Design review of a minibinder against a Micrococcales TIGR03083 family protein

An aspartate stood out at the binding site of this target, a TIGR03083 family protein from Micrococcales: it placed a negative charge on the same helix as a run of nonpolar side chains. The starting design, an 84-residue minibinder, faced that surface with its strands.

Target sequence: MRRAAEAVWQAVHSERRRLAADLSDLRDEQWRFPSLCRGWDVHDVLAHLVDTARTGRFAFVRDLLAARMDFDRANENGIAREKRQDPQDTINAFGEAANLTRTPPANLTTRLVEAIVHGEDIRRPLDIAGSYPEPAVVQALT

Starting binder sequence: MAEIKRYRPAGDAMILRHSGAPRRVRIELEIYTEGDKPKVILKDEDGSVDTYDAEIYKAGDKEFVIFADKDGDRYLALIEEIED

A model of the two together, with the target as the first chain:
Amino acid sequence: MRRAAEAVWQAVHSERRRLAADLSDLRDEQWRFPSLCRGWDVHDVLAHLVDTARTGRFAFVRDLLAARMDFDRANENGIAREKRQDPQDTINAFGEAANLTRTPPANLTTRLVEAIVHGEDIRRPLDIAGSYPEPAVVQALT
Amino acid sequence: MAEIKRYRPAGDAMILRHSGAPRRVRIELEIYTEGDKPKVILKDEDGSVDTYDAEIYKAGDKEFVIFADKDGDRYLALIEEIED
Repeated sequence: MRRAAEAVWQAVHSERRRLAADLSDLRDEQWRFPSLCRGWDVHDVLAHLVDTARTGRFAFVRDLLAARMDFDRANENGIAREKRQDPQDTINAFGEAANLTRTPPANLTTRLVEAIVHGEDIRRPLDIAGSYPEPAVVQALT
Repeated sequence: MAEIKRYRPAGDAMILRHSGAPRRVRIELEIYTEGDKPKVILKDEDGSVDTYDAEIYKAGDKEFVIFADKDGDRYLALIEEIED
């Protein structure tokens, strides 16, 4: 395994765990707060992150084909698959997926970008401070 | 009395489209704070100029900005403070 890829996955896994911890004690109404992702509440964004963590190359292509090459539909389908009735179950699913190394056919650093941006999509409306280590940010943006 | 700090991009930006995988893009950004409020000026290739609210973050010795454009696309870029 290349050293760069290992570093990226370590950063992604660490960020997933941090986000899961940040969300461990939310009130029910907070899960319905609008996120910074237009059209998605906080719970929807978390479900999206579970879906992307669990979606590898083959599954990504299969799911996009099933959505008739509509990226928005593929994302909504993925959210519907992963969003549990009880948000605690969605957090548990995210925790179970946190160490996965599945990725669409895209540059690996996009996993870090997704983790940072969607982390802030959740944290900002909840007034939770994000903490992003310099090596991870540099890895994502160079 | 609001202080203005200015920043420049320290590399290409990453765009996370609402429904797509992030990708690297070249865009013209001017980043500044007016008081405590970060702002980004985005200049499109067709010459249109838009200003957006933004957030600036520290990561060790680095700073980066996140903002969303009018379409909801998210941008992420390393930045450096302009000292002068």

The structures and all effects on binding came from prediction, so they are plausible estimates at best and none was measured. Each variant was made from the best design so far, called the parent, and compared with it. All substitutions were in the binder.

The variant p.Ser19His ranked about level with the starting design and was not kept. Serine in this binder loop rested against target Phe71, and histidine did the same, its larger ring finding no additional partner.

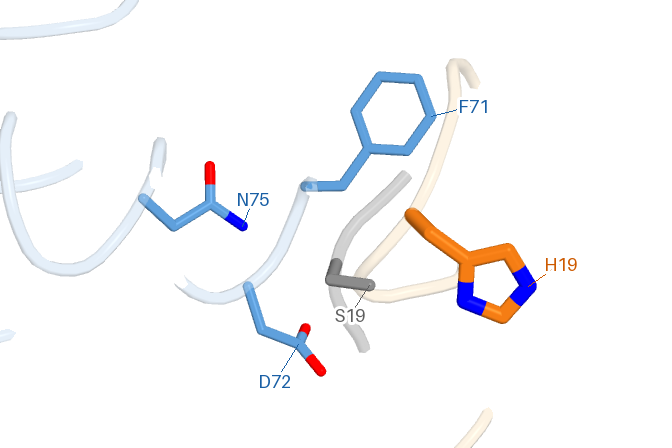
Binder p.Ser19His is shown with target Phe71, Asp72 and Asn75, with the old side chain in gray, the new one in orange and the target's residues in blue. Only one of the repeated predictions is pictured each time, with dashes for its possible hydrogen bonds; the text follows the consensus of the predictions, so the two can differ.

With p.Glu55Leu + p.Leu76Gln, predicted binding was weaker, and the pair was dropped. Leucine at strand position 55 still touched target Arg124, as glutamate had. On another strand, binder Leu76 had lain against target Val113, Val117 and Leu141, whereas glutamine met Ile116, Val117 and Leu141. A polar amide among these nonpolar side chains was a plausible cost, although neither substitution was tested alone.

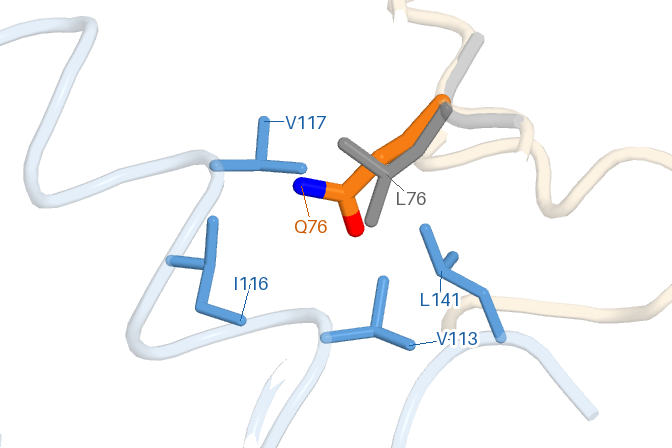
Binder p.Leu76Gln is shown with target Val113, Ile116, Val117 and Leu141.

The substitution p.Arg24Glu ranked lower and was discarded. From its strand, binder Arg24 had donated a hydrogen bond to the backbone of target Thr142, while glutamate made no lasting contact. A carboxylate cannot donate to a backbone carbonyl, which may explain the decline.

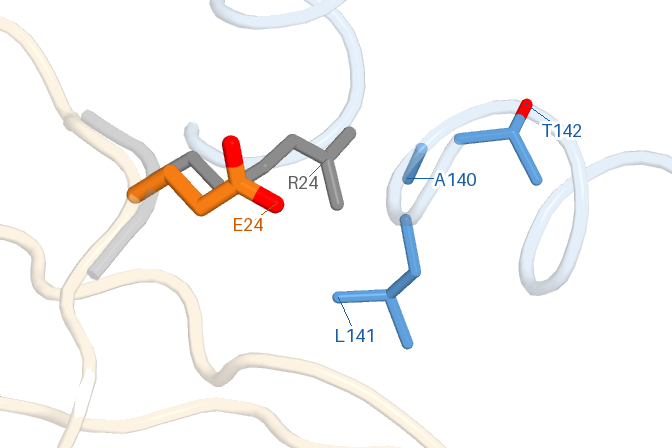
Binder p.Arg24Glu is shown with target Ala140, Leu141 and Thr142.

For p.Ala59Gly, the modelled interaction got weaker, so alanine stayed. Its methyl group had sat against target Val137, whereas glycine only grazed Tyr132, Pro133 and Glu134. Binder His18 gained a contact with target Trp40 and a hydrogen bond to Asp72, but these apparently did not make up for the missing methyl or a more flexible strand.

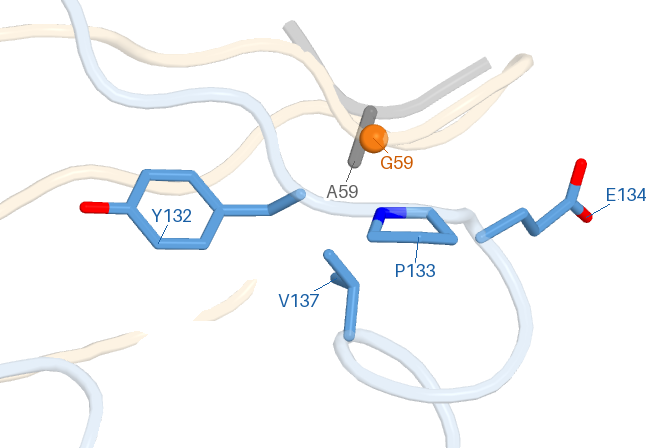
Binder p.Ala59Gly is shown with target Tyr132, Pro133, Glu134 and Val137.

The variant p.Met14Lys + p.Arg74Lys ranked higher and became the parent. At strand position 14, lysine preserved methionine's contacts with target Val113 and Leu141 and added hydrogen bonds to Thr109 and the backbone of Ala140 and Thr142. Its hydrocarbon stem and terminal amine suited a nonpolar patch bordered by oxygen atoms. At strand position 74, lysine retained arginine's salt bridge to target Asp121 and its contact with Val117, but not that with Leu36.

Elsewhere, binder Ser19 lost touch with target Phe71, binder Pro22 with target Val113, and binder Arg24 with the backbone of target Thr142. Because the lysines arrived together, the gain could not be assigned to either.

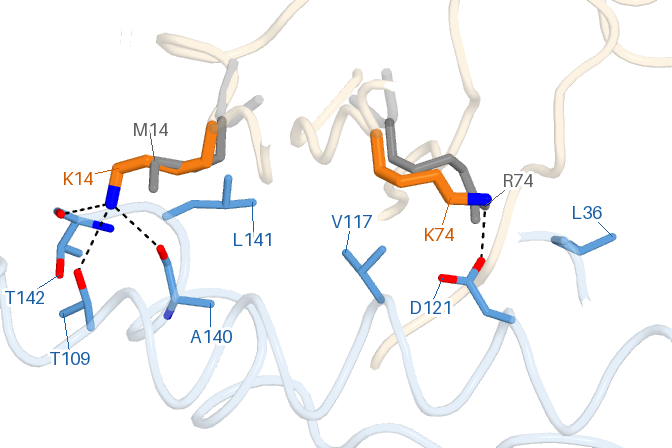
Binder p.Met14Lys + p.Arg74Lys is shown with target Leu36, Thr109, Val117, Asp121, Ala140, Leu141 and Thr142.

Predicted binding was much weaker with p.Ala59Leu, which was rejected. Leucine kept alanine's contacts in this parent, target Glu134 and Val137, and also reached Pro133, but the backbone of nearby binder Asp61 lost its hydrogen bond to target Glu134. Taken with the glycine result, this suggested a tight space that a methyl filled and a larger group forced open.

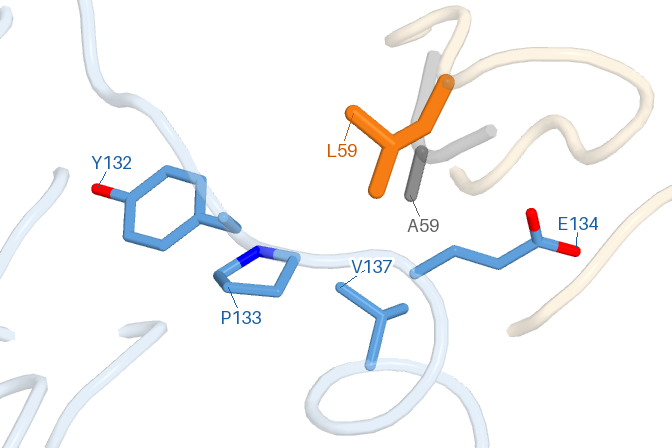
Binder p.Ala59Leu is shown with target Tyr132, Pro133, Glu134 and Val137.

The charge reversal p.Glu55Arg left the ranking essentially unchanged, and the parent stood. Binder Glu55 had formed a salt bridge with target Arg124 in this parent. Arginine stayed in contact but put two positive charges side by side, so the bridge seemed to contribute little.

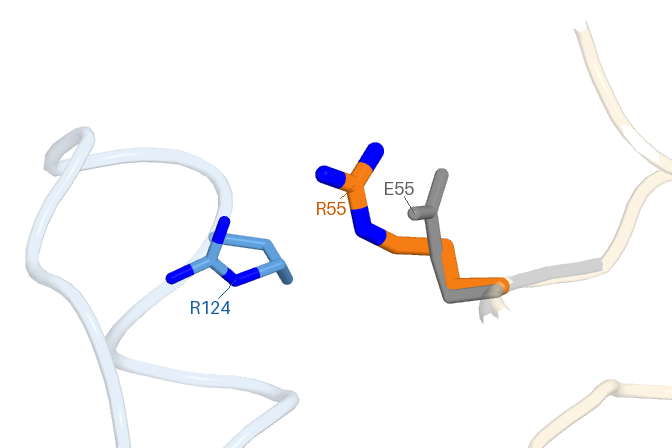
Binder p.Glu55Arg is shown with target Arg124.

Another reversal, p.Lys14Glu, made no clear difference to predicted binding and was not adopted. Of lysine's target contacts, glutamate kept only Val113. Binder Arg24 meanwhile gained hydrogen bonds to the backbone of target Ala140 and Leu141, and may have compensated by serving the same stretch of chain. Binder Leu16 exchanged target His118 for Val113, and binder Asp71 lost its backbone hydrogen bond to target Arg38.

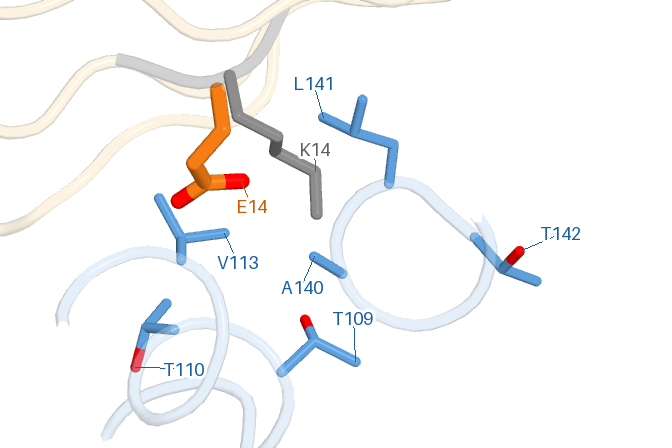
Binder p.Lys14Glu is shown with target Thr109, Thr110, Val113, Ala140, Leu141 and Thr142.

The variant p.Lys74Met ranked far lower, and lysine was retained. Binder Lys74 had lain across target Val117 and paired with Asp121; with methionine, the binding arrangement could not be predicted reliably. Methionine resembles lysine in shape but has no charge, so loss of the salt bridge was the likely cause, though there were no trustworthy new contacts to confirm it.

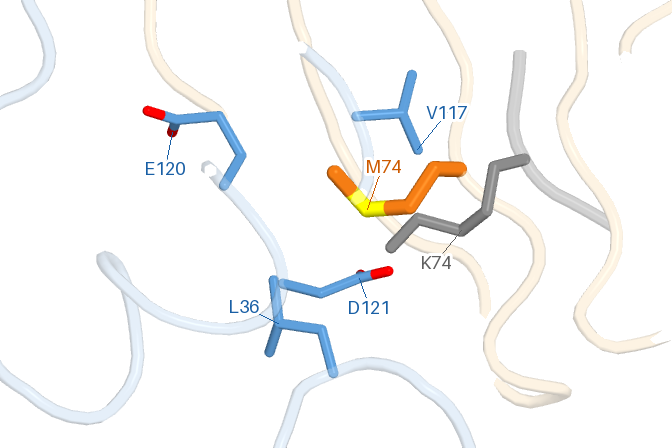
Binder p.Lys74Met is shown with target Leu36, Val117, Glu120 and Asp121.

With p.Leu29Ala, the modelled interaction got stronger, and the substitution joined the two lysines in the parent. Neither residue at this strand position made a persistent target contact. Binder Pro22 regained target Val113, while the salt bridge from binder Glu55 to target Arg124 disappeared, as did a backbone hydrogen bond from binder Lys70 to target Arg38. These contacts did not explain the gain; a small adjustment within the binder's fold was one possibility.

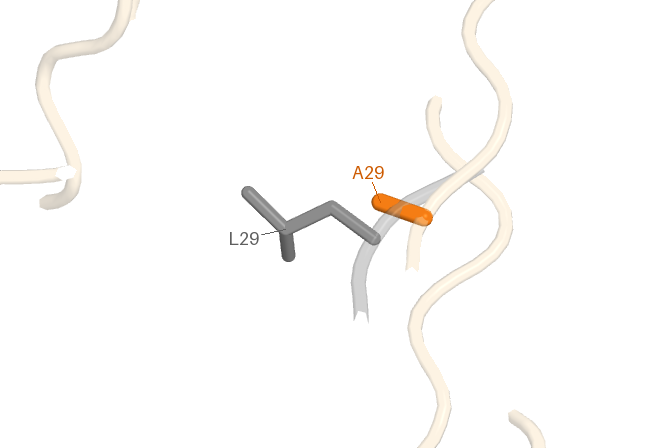
Binder p.Leu29Ala is shown with no target residue close enough to be drawn.

The substitution p.Ser19Trp was expected neither to help nor to hurt, and serine stayed. Tryptophan leaned on target Phe71 as serine did in this parent, and binder Asp71 lost its backbone hydrogen bond to target Arg38. As with histidine, a ring beside the phenylalanine brought no evident benefit.

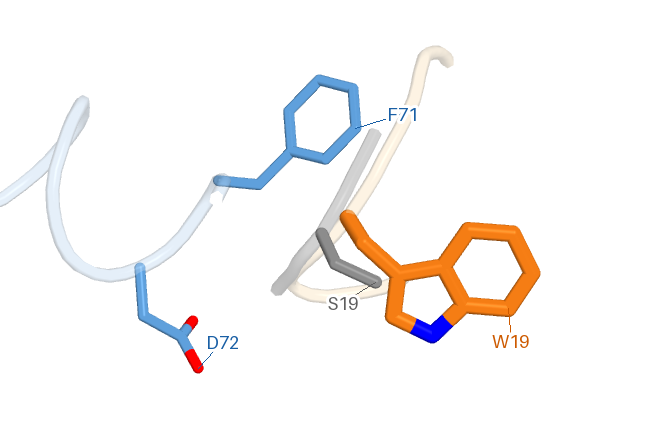
Binder p.Ser19Trp is shown with target Phe71 and Asp72.

Predicted binding was stronger with p.Pro22Ala, which was carried forward. Alanine preserved proline's contacts with target Thr110 and Val113 and added a hydrogen bond from its own backbone to Thr110. Proline lacks an amide hydrogen and constrains a strand's shape, so freeing the backbone plausibly allowed that bond. Binder Leu16 also gained target Glu114, while binder Asp71, Lys74 and Leu76 lost, respectively, a backbone hydrogen bond to target Arg38 and nonpolar contacts with target Leu36 and Val117.

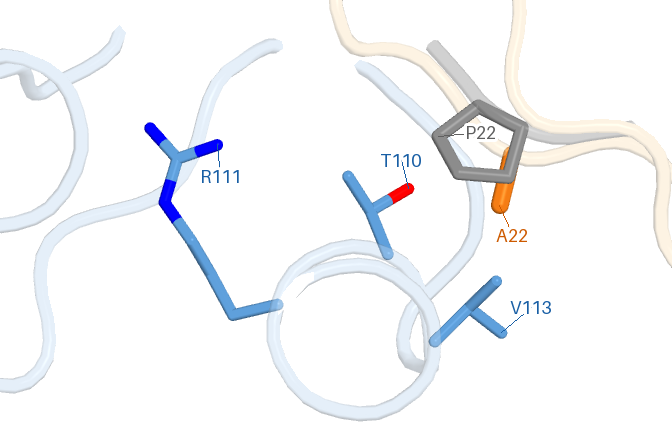
Binder p.Pro22Ala is shown with target Thr110, Arg111 and Val113.

The variant p.Glu55Tyr ranked alongside the new parent and was set aside. Tyrosine gave up the salt bridge that glutamate made with target Arg124 in this parent, but still touched that residue and also reached target Leu36. The result again suggested that position 55 did not need a negative charge.

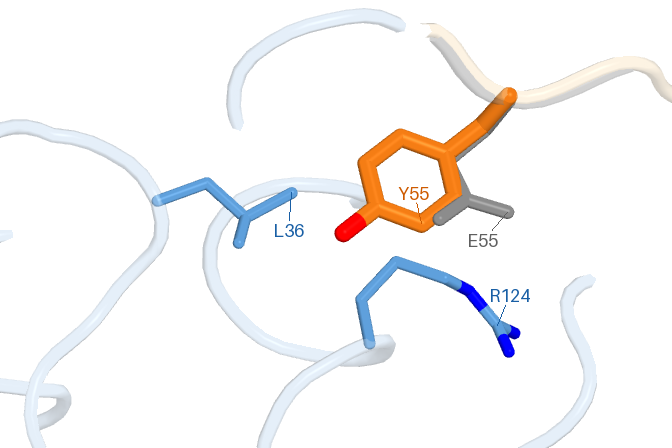
Binder p.Glu55Tyr is shown with target Leu36 and Arg124.

For p.Tyr57Phe + p.Leu78Phe, both on strands, the modelled interaction held steady, and neither was kept. Without its hydroxyl, binder residue 57 lost a hydrogen bond to target Glu120, although the ring stayed against it and also met Tyr132. Binder Phe78 extended leucine's contact with target Leu141 to Val137 and Val138. Binder Ala59 and Lys62 lost target Val137 and Val138, respectively, and binder Asp61 lost its backbone hydrogen bond to target Glu134. Gains and losses may have cancelled.

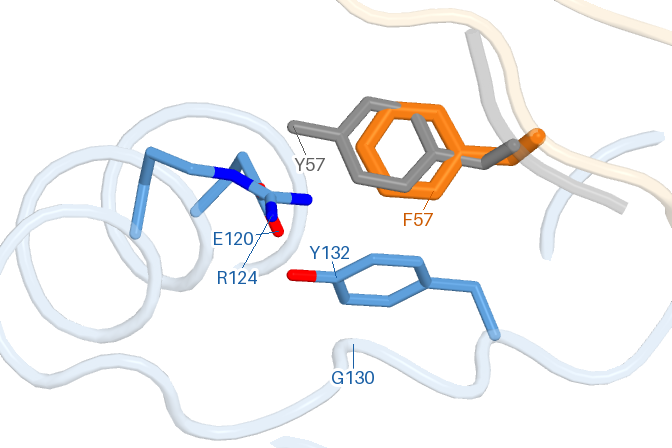
Binder p.Tyr57Phe is shown with target Glu120, Arg124, Gly130 and Tyr132.

On its own, p.Leu78Phe also ranked about the same, leaving the parent in place. The ring again covered target Val137, Val138 and Leu141, and binder Asp61 and Lys62 suffered the same losses. The extra bulk appeared to trade one set of contacts for another. Comparison with the paired variant also implied that the hydroxyl of binder Tyr57 mattered little.

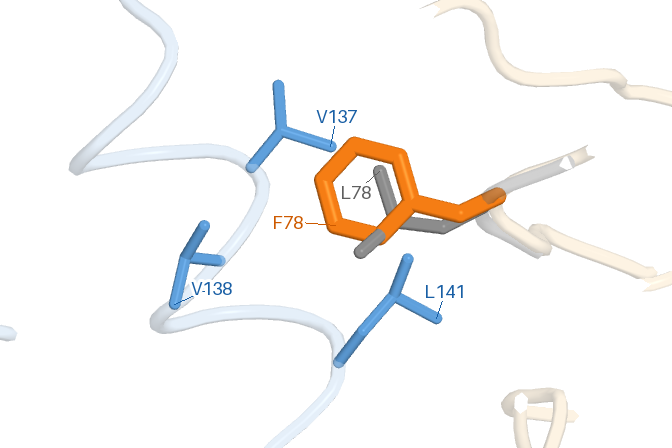
Binder p.Leu78Phe is shown with target Val137, Val138 and Leu141.

Predicted binding hardly changed with p.Ala21Ile, which was not taken up. Alanine on this strand had only brushed target Ala106 and Thr110, whereas isoleucine settled against Pro104 and Ala106. Added nonpolar contact at this margin of the site seemed to be worth little.

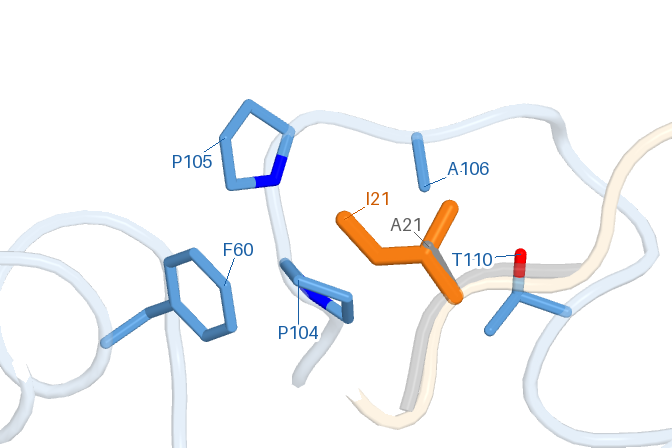
Binder p.Ala21Ile is shown with target Phe60, Pro104, Pro105, Ala106 and Thr110.

The variant p.Lys14Met + p.Lys74Arg, which restored the starting residues at both positions, ranked far lower and was rejected. Binder Met14 still touched target Val113 and Leu141 but made none of lysine's hydrogen bonds. Binder Arg74 kept target Val117 and the Asp121 salt bridge, but lay against Leu36 instead of hydrogen bonding to its backbone. Binder Ala22 lost its hydrogen bond to target Thr110, and binder Leu16 lost target Glu114.

New contacts from binder His18, Arg24 and Leu76 to target Trp40, Leu141 and Val117, respectively, evidently did not compensate. The earlier tolerance of glutamate at position 14 hinted that position 74 mattered more, but this variant tested the lysines only as a pair.

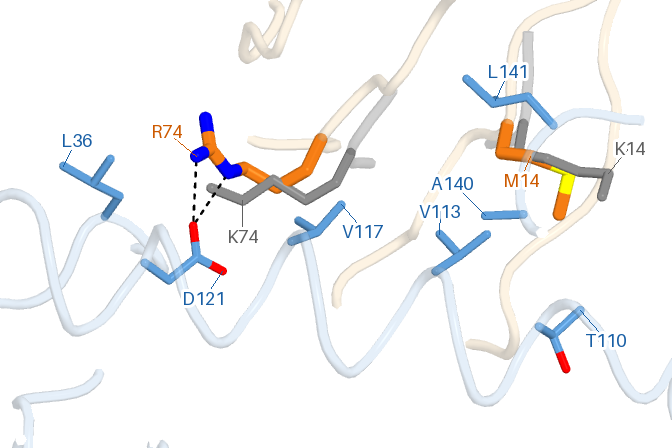
Binder p.Lys14Met + p.Lys74Arg is shown with target Leu36, Thr110, Val113, Val117, Asp121, Ala140 and Leu141.

The best design overall carried p.Met14Lys + p.Pro22Ala + p.Leu29Ala + p.Arg74Lys. It ranked far higher than the starting design, and its interface was predicted with confidence.

Final binder sequence: MAEIKRYRPAGDAKILRHSGAARRVRIEAEIYTEGDKPKVILKDEDGSVDTYDAEIYKAGDKEFVIFADKDGDKYLALIEEIED

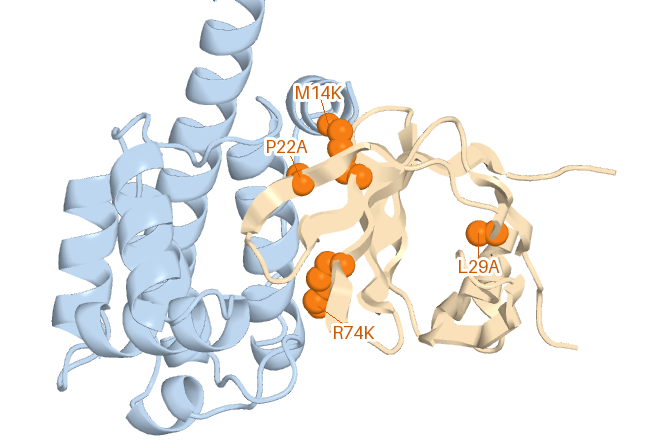
The final complex is shown with the target in pale blue, the binder in pale orange and the side chains that differ from the start as orange spheres.

The predictions favored a positive charge at binder position 74, facing target Asp121, best supplied by lysine in combination with Lys14. They also appeared to favor a hydrogen bond donor, from binder position 14 or 24, for the target backbone between Ala140 and Thr142. Alanine was preferred at binder position 22, where the backbone bonded to target Thr110, at position 59, in the close fit against target Val137, and at position 29, for reasons the contacts did not reveal. Binder Leu16, Phe64, Ile66, Leu76 and Leu78 covered the nonpolar surface around target Ile116, Val117, Val137 and Leu141, although the first three were never varied.

The changes expected to hurt most were methionine at binder position 74, leucine at 59, and the joint return to Met14 and Arg74. The predictions also argued against glycine at 59, glutamate at 24 in the starting design and, less certainly, a polar side chain at 76. Larger side chains at 19, 21 and 78 and changes of charge at 55 were tolerated but brought no predicted gain.